Side-chain changes in a nanobody against an archaeal TusA family protein

The target was a sulfurtransferase TusA family protein from a Candidatus Bathyarchaeota archaeon.

Target sequence: MSSEISSKPHVIDVRGYSCPYPQYFTMRALRTLREDEVLEILLDNLPSLEIVQDYARKHGCKSVSAEKIGDNVWKITIRK

Starting nanobody, numbered sequentially along the chain: QVQLVESGGGLVQAGDSLTLSCAASGRISDDYVMGWFRQHPGKEREFVASIFWDDDIPYYADSVKGRFTISRDDVKNMVYLQMNSLKPEDTAVYYCAATDSSGLFTSRDYYDYWGQGTQVTVSS

All structures and binding outcomes here are computed predictions rather than experimental measurements.

The first mutant combined Y32D in CDR1 with S102R and L104I in CDR3, and it left predicted affinity about as it was. Binder position 32 stayed clear of the target, and R102, like the serine, only grazed target T32. I104 kept the leucine's packing on target H10 and A29 but lost L33, while binder Y60 gained a backbone hydrogen bond to target Y17. The starting sequence remained the working design.

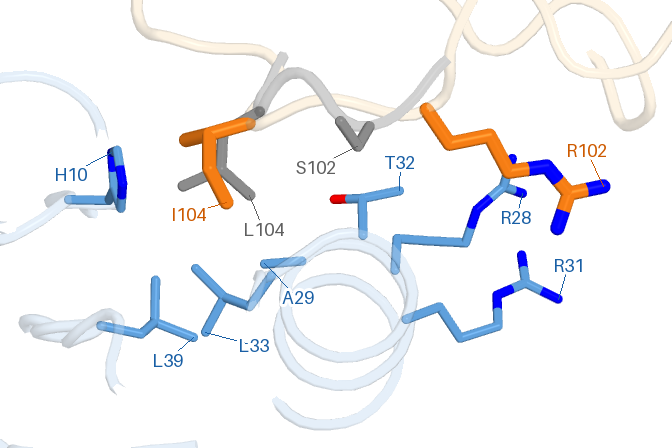
L104I and S102R near target H10, A29, T32 and L33, with old side chains gray, new ones orange and target residues blue. Here and below, any dashes link polar atoms that lie close in one sampled model; the text goes by what most predictions agree on, which may be fewer bonds.

M34L in CDR1, modeled with S102R, appeared to leave binding largely unaffected. Binder M34 had made no lasting contact, and S102 hardly any. The mutant could not be placed reliably on the target, so its own contacts were uncertain, and it was not adopted.

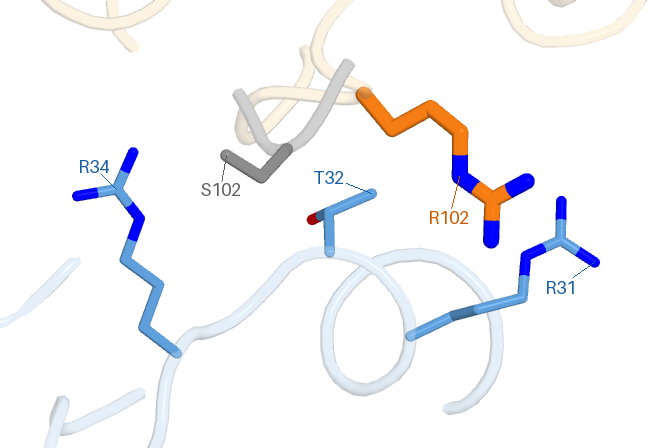
S102R overlaid on the earlier design's pose, near target R31, T32 and R34.

For the CDR3 mutant S101N, L104I and F105W, predicted affinity improved. Binder F105 had rested on target I12 and F25, and the larger tryptophan also reached R28 and A29, spanning a strand and a helix. I104 matched the leucine's contacts, N101 only brushed the helix, and binder D55 gained packing on target Y24. Wider coverage by the indole ring was a plausible cause, though it was not tested alone. This became the working design.

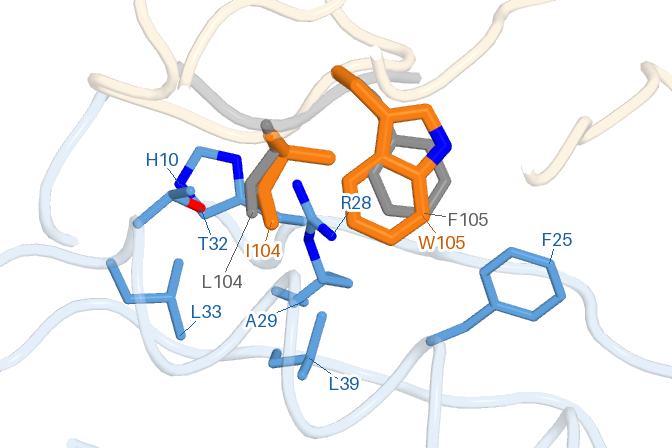
L104I and F105W beside target H10, F25, R28, A29 and L33.

Pairing S102R with Y110S in CDR3 also raised predicted affinity. Binder Y110 had packed on target H10 and hydrogen-bonded to E37. The small serine did neither, and R102 merely skimmed target T32, so the contacts did not explain the gain. Both changes were carried forward.

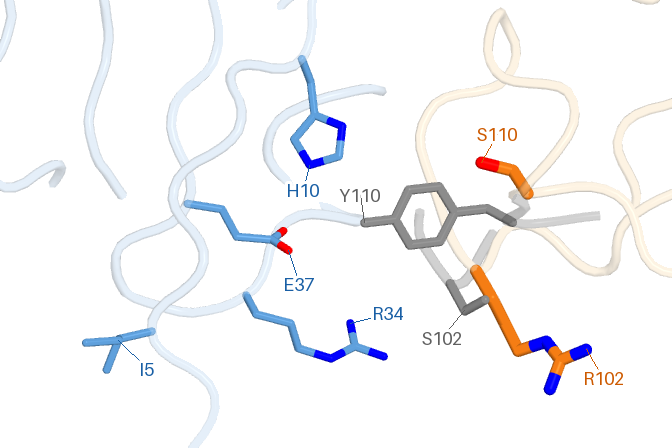
Y110S and S102R with target H10, R34 and E37.

N101I with I104R appeared to impair modeled binding severely, and no dependable pose emerged. Binder N101 had been peripheral, but I104 had sat against target H10, A29 and L33. A long, charged arginine probably suited that largely nonpolar patch poorly, although N101I may have contributed. Neither change was kept.

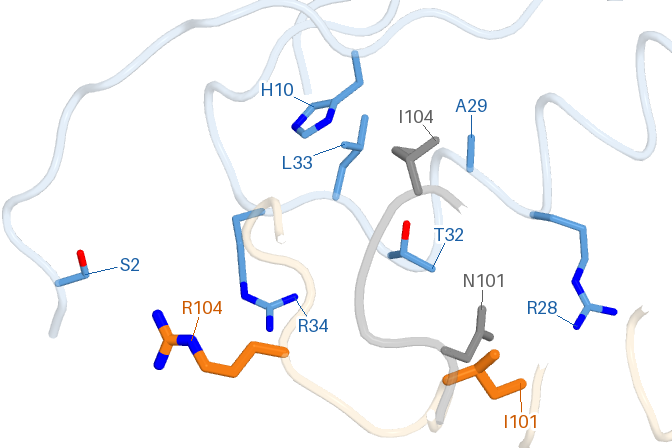
I104R and N101I overlaid on the earlier design's pose, near target H10, R28, A29 and L33.

With W105F and T106M, computed affinity declined. The smaller ring at binder position 105 still touched target I12, F25 and R28 but fell short of A29. M106 packed on target I12, which the threonine had only grazed. The result was consistent with a benefit from tryptophan's reach, and the working design stood.

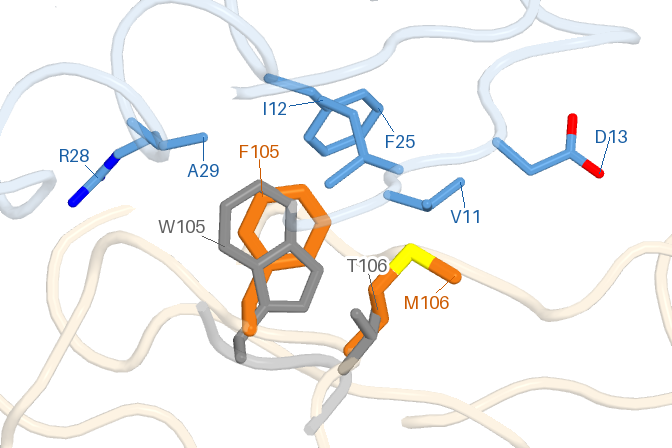
W105F and T106M beside target I12, F25, R28 and A29.

V33I in CDR1 together with N101G made little difference to predicted affinity. Neither valine nor isoleucine at binder position 33 engaged the target, and glycine gave up only a faint contact with target R28. The asparagine side chain therefore seemed dispensable, but the mutant was not adopted.

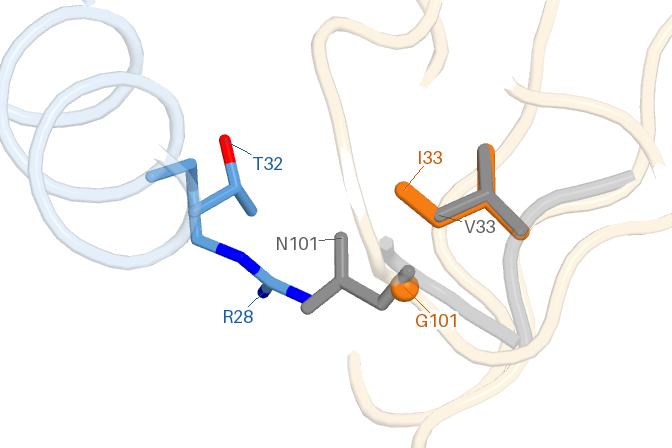
N101G and V33I with target R28 and T32.

When the CDR2 changes D55F and Y59T were modeled, binding appeared far weaker and the pose was unresolved. Binder D55 had hydrogen-bonded to target Y24 and formed a salt bridge with R28, neither of which phenylalanine can do. Binder Y59 had hydrogen-bonded to the target's D13 backbone and packed on D13, Y17 and F25, a spread probably beyond a short threonine. Both changes were discarded.

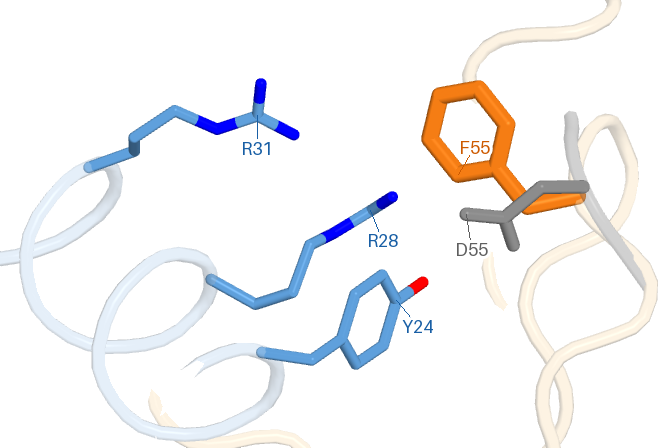
D55F overlaid on the earlier design's pose, near target Y24, R28 and R31.

For T99L with D100S, predicted affinity rose greatly. Neither CDR3 position made steady contact with the target before or after. Further along the loop, however, binder R102 now packed on target T32, and the G103 backbone hydrogen-bonded to it. The pair may have acted indirectly, by shaping how the loop met the helix. This became the working design.

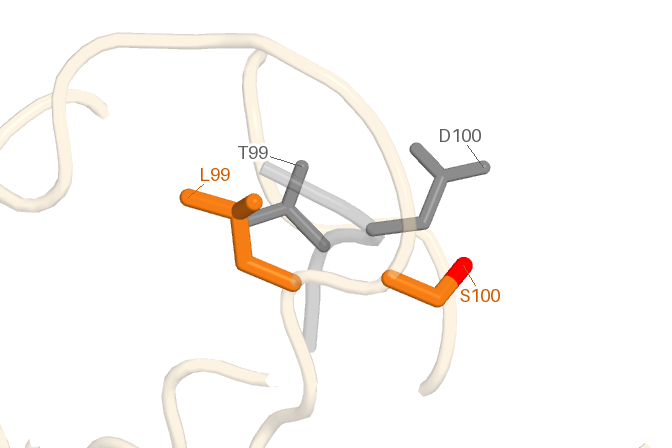
T99L and D100S, with no target residue close enough to be drawn.

F52W in CDR2 plus W105Y sharply weakened predicted affinity. Binder W52 covered target Y24, F25 and R28 just as the phenylalanine had. Y105 traded packing on target F25 for a hydrogen bond to its backbone. Elsewhere, binder G103 gained a backbone-to-backbone bond with target T32, but R102 stopped packing on T32 and I104 lost target L33. New hydrogen bonds seemingly could not offset the poorer packing, and the mutant was dropped.

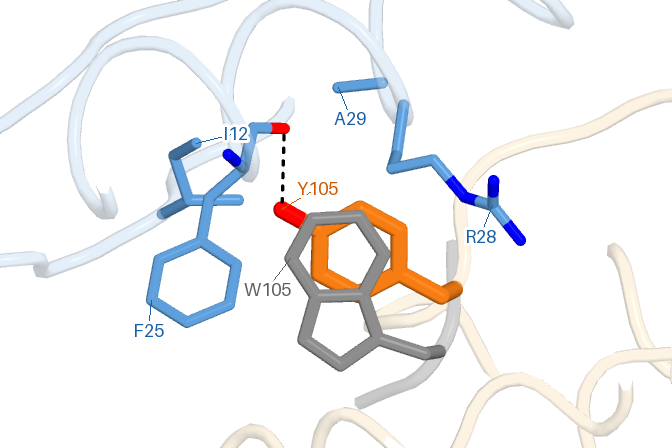
W105Y among target I12, F25, R28 and A29.

F52Y with R102V appeared to damage modeled binding heavily, leaving no trustworthy pose. Tyrosine added a polar hydroxyl to the binder ring that had lain on target Y24, F25 and R28. Valine could not reproduce R102's side-chain hydrogen bonding, which had reached the target's T32 backbone, and was probably too short to pack on R34. Either change could have been responsible, and neither was kept.

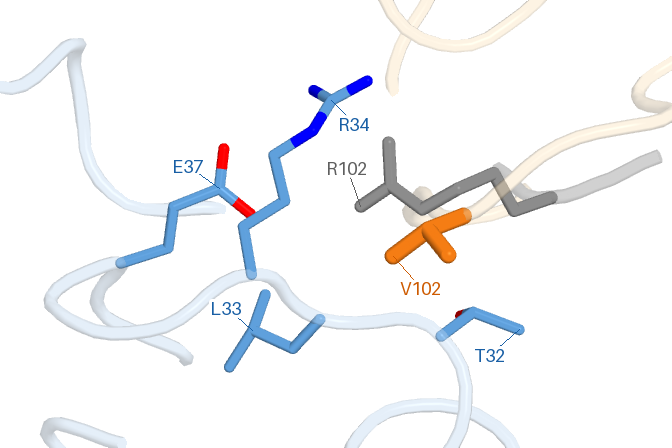
R102V near target T32, L33, R34 and E37.

For the R102W and I104F mutant, computed affinity fell steeply. Binder W102 bonded to the backbone of target R31 instead of T32 and lost R34. F104 gained target I12 and L39 but left L33. Binder K65 picked up a bond to the target's D13 backbone, while Y59 lost its packing on D13 and G103 its bond to T32. The bulky rings may have displaced CDR3, and the working design was retained.

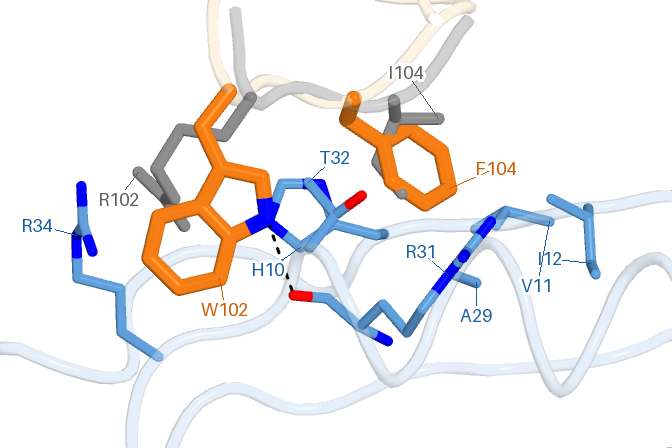
I104F and R102W with target H10, I12, A29, R31 and T32.

D54E with D55E lowered predicted affinity by a wide margin, although both CDR2 residues kept their charge. Binder E54 lost the aspartate's salt bridge to target R28, whereas E55 kept its contacts with Y24 and R28. The binder's D31 backbone gained a hydrogen bond to target R28. These shifts did not readily explain so large a drop, and the pair was set aside.

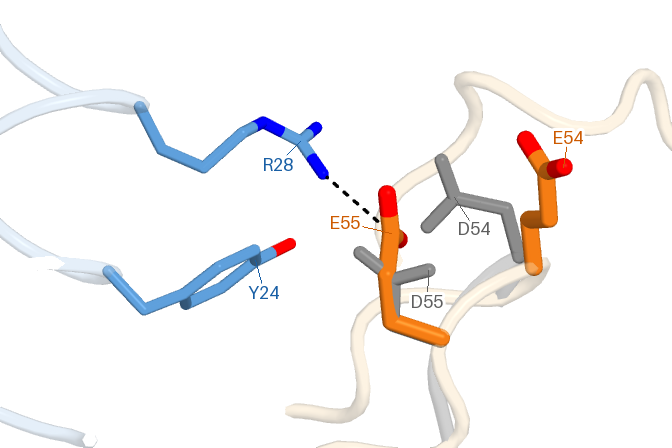
D55E and D54E beside target Y24 and R28.

In the model of D31I, P58L and Y59I, binding appeared greatly impaired, with no settled pose. Binder D31 in CDR1 had lacked steady contacts, and P58 had only brushed target Y17 and F25. Y59I removed the ring that lay on target D13 and F25, along with its hydroxyl, making it the likeliest culprit among changes that could not be separated. None was carried forward.

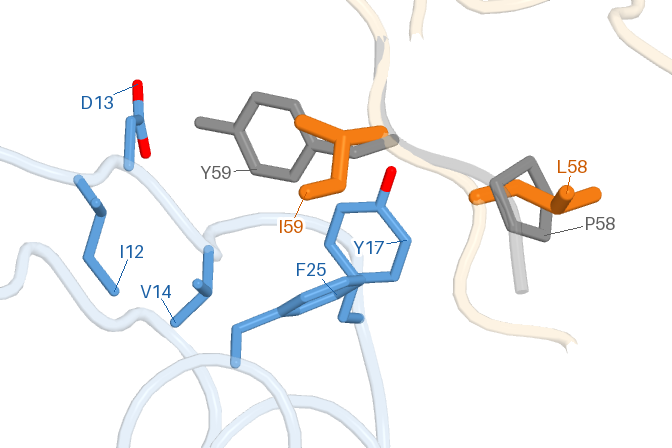
Y59I and P58L overlaid on the earlier design's pose, near target D13, Y17 and F25.

For D55P with I104L, predicted affinity declined sharply. Binder P55 still packed on target Y24 but had no hydrogen bond or salt bridge, and neighboring D54 lost its bridge to target R28 too. L104 gained target I12 while losing T32 and L33. Since leucine and isoleucine had behaved similarly earlier, suspicion fell mainly on the proline. The working design was unchanged.

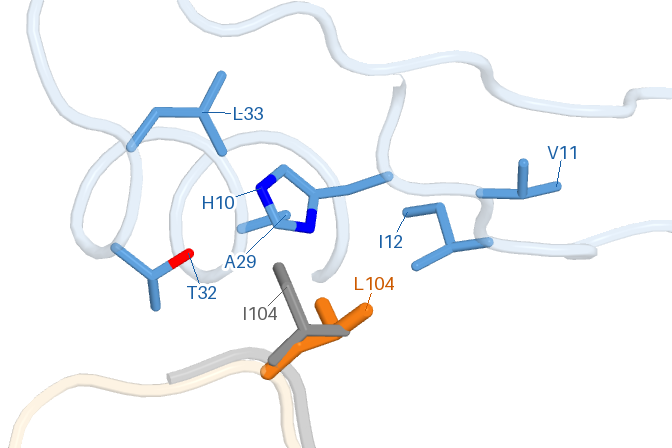
I104L among target H10, I12, A29, T32 and L33.

Y32D combined with D54E strengthened predicted affinity. Neither new binder residue held a steady contact, and positions 54 and 55 both lost their salt bridges to target R28. Binder R102 also stopped packing on target T32, and I104 left target L33. In exchange, binder D31 formed a backbone hydrogen bond to target R28 and a salt bridge with R31, so the gain may have come from engaging CDR1. Each change had appeared before without benefit, suggesting that context mattered. This became the working design.

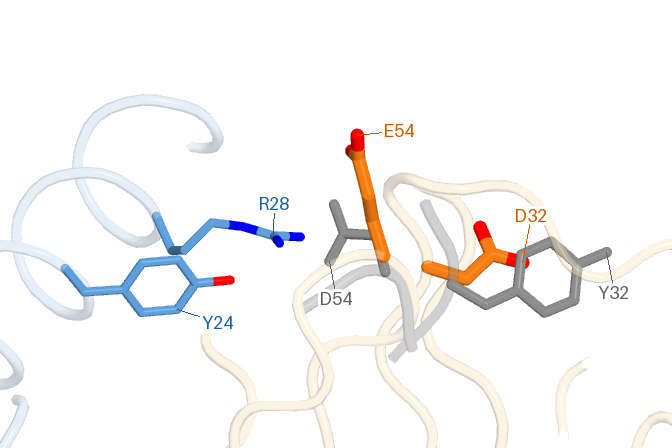
D54E and Y32D with target Y24 and R28.

D55T and Y59F appeared to leave modeled binding essentially intact. Binder T55 preserved the hydrogen bond and packing with target Y24. F59 lost the bond to the target's D13 backbone but still lay on Y17 and F25. In this setting, the charge at 55 and the hydroxyl at 59 both seemed optional. With no gain, the working design stayed.

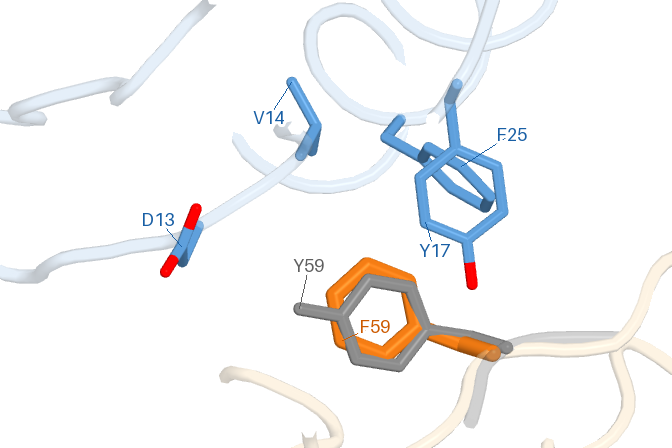
Y59F beside target D13, Y17 and F25.

For D55Y, Y59L and I104V, computed affinity dropped markedly, and the binder's placement was uncertain. The changes put a bulky ring where a short side chain had bonded to target Y24, removed the aromatic partner of Y17 and F25, and shortened the residue packed on H10, I12 and A29. Any of these might have hurt, and all were rejected.

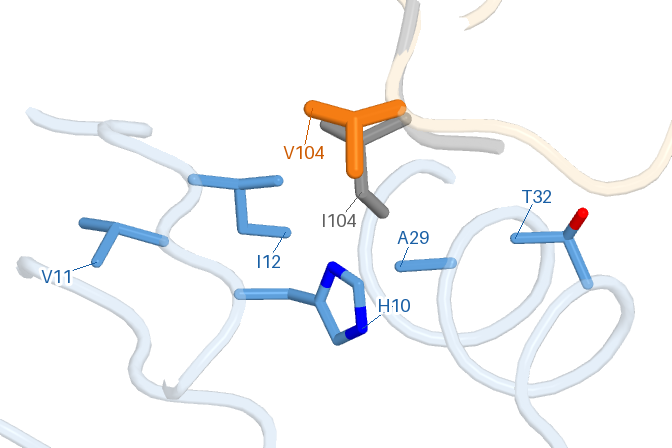
I104V overlaid on the earlier design's pose, near target H10, I12 and A29.

R102D with W105A left predicted affinity far lower and gave no reliable pose. Binder R102 had bonded to the target's T32 backbone, packed on R34 despite their like charges, and formed a salt bridge with E37. Aspartate would be expected to repel E37, while alanine removed the indole covering target I12, F25, R28 and A29. Neither change was kept.

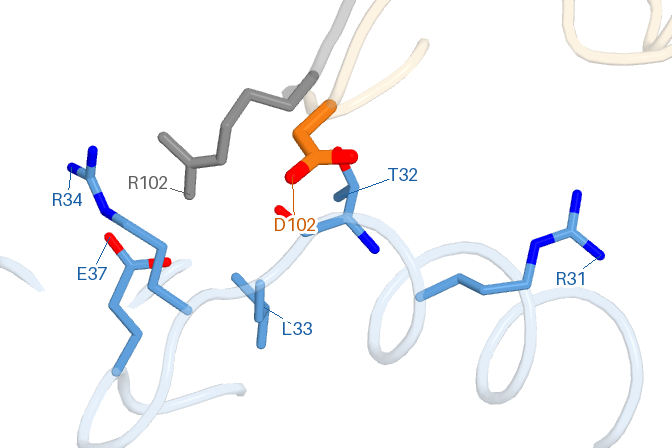
R102D overlaid on the earlier design's pose, near target T32, R34 and E37.

The best design overall carried Y32D, D54E, T99L, D100S, S101N, S102R, L104I, F105W and Y110S. Its interface was modeled with confidence, and it was predicted to bind far better than the start.

Final sequence: QVQLVESGGGLVQAGDSLTLSCAASGRISDDDVMGWFRQHPGKEREFVASIFWEDDIPYYADSVKGRFTISRDDVKNMVYLQMNSLKPEDTAVYYCAALSNRGIWTSRDSYDYWGQGTQVTVSS

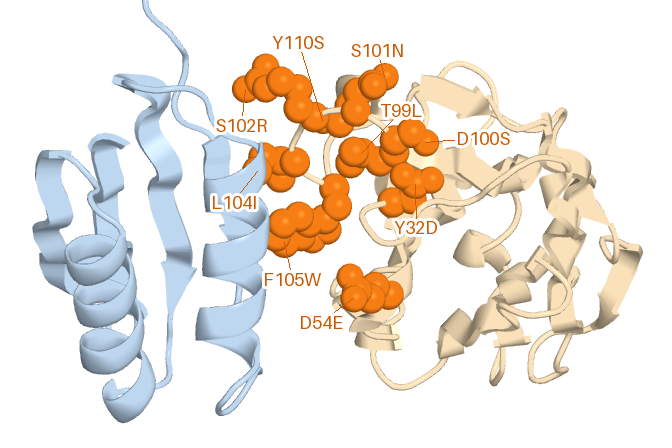
The whole final complex, with the target pale blue, the binder pale orange and side chains that differ from the start as orange spheres.

The predictions favored a binder that covered the target's helix around Y24, F25, R28 and A29, plus the nearby strand at H10 and I12, with nonpolar side chains. These were tryptophan at binder position 105, isoleucine or leucine at 104, phenylalanine at 52, isoleucine at 57 (never varied) and an aromatic ring at 59. Around that core, they favored a short hydrogen-bonding residue at 55 for target Y24, aspartate at 31 for target R31, and arginine at 102 for target T32 and E37, with the G103 backbone also holding T32. Leucine at 99 and serine at 100 were favored as a pair despite lying off the interface.

The predictions argued against smaller side chains at binder position 105, charge or extra bulk at 104, a larger ring at 52 and loss of the ring at 59. They also disfavored aromatics, proline or glutamate at 55, and replacing R102 with valine, tryptophan or aspartate. Because every mutant combined changes, these preferences were inferences from groups rather than single-residue effects.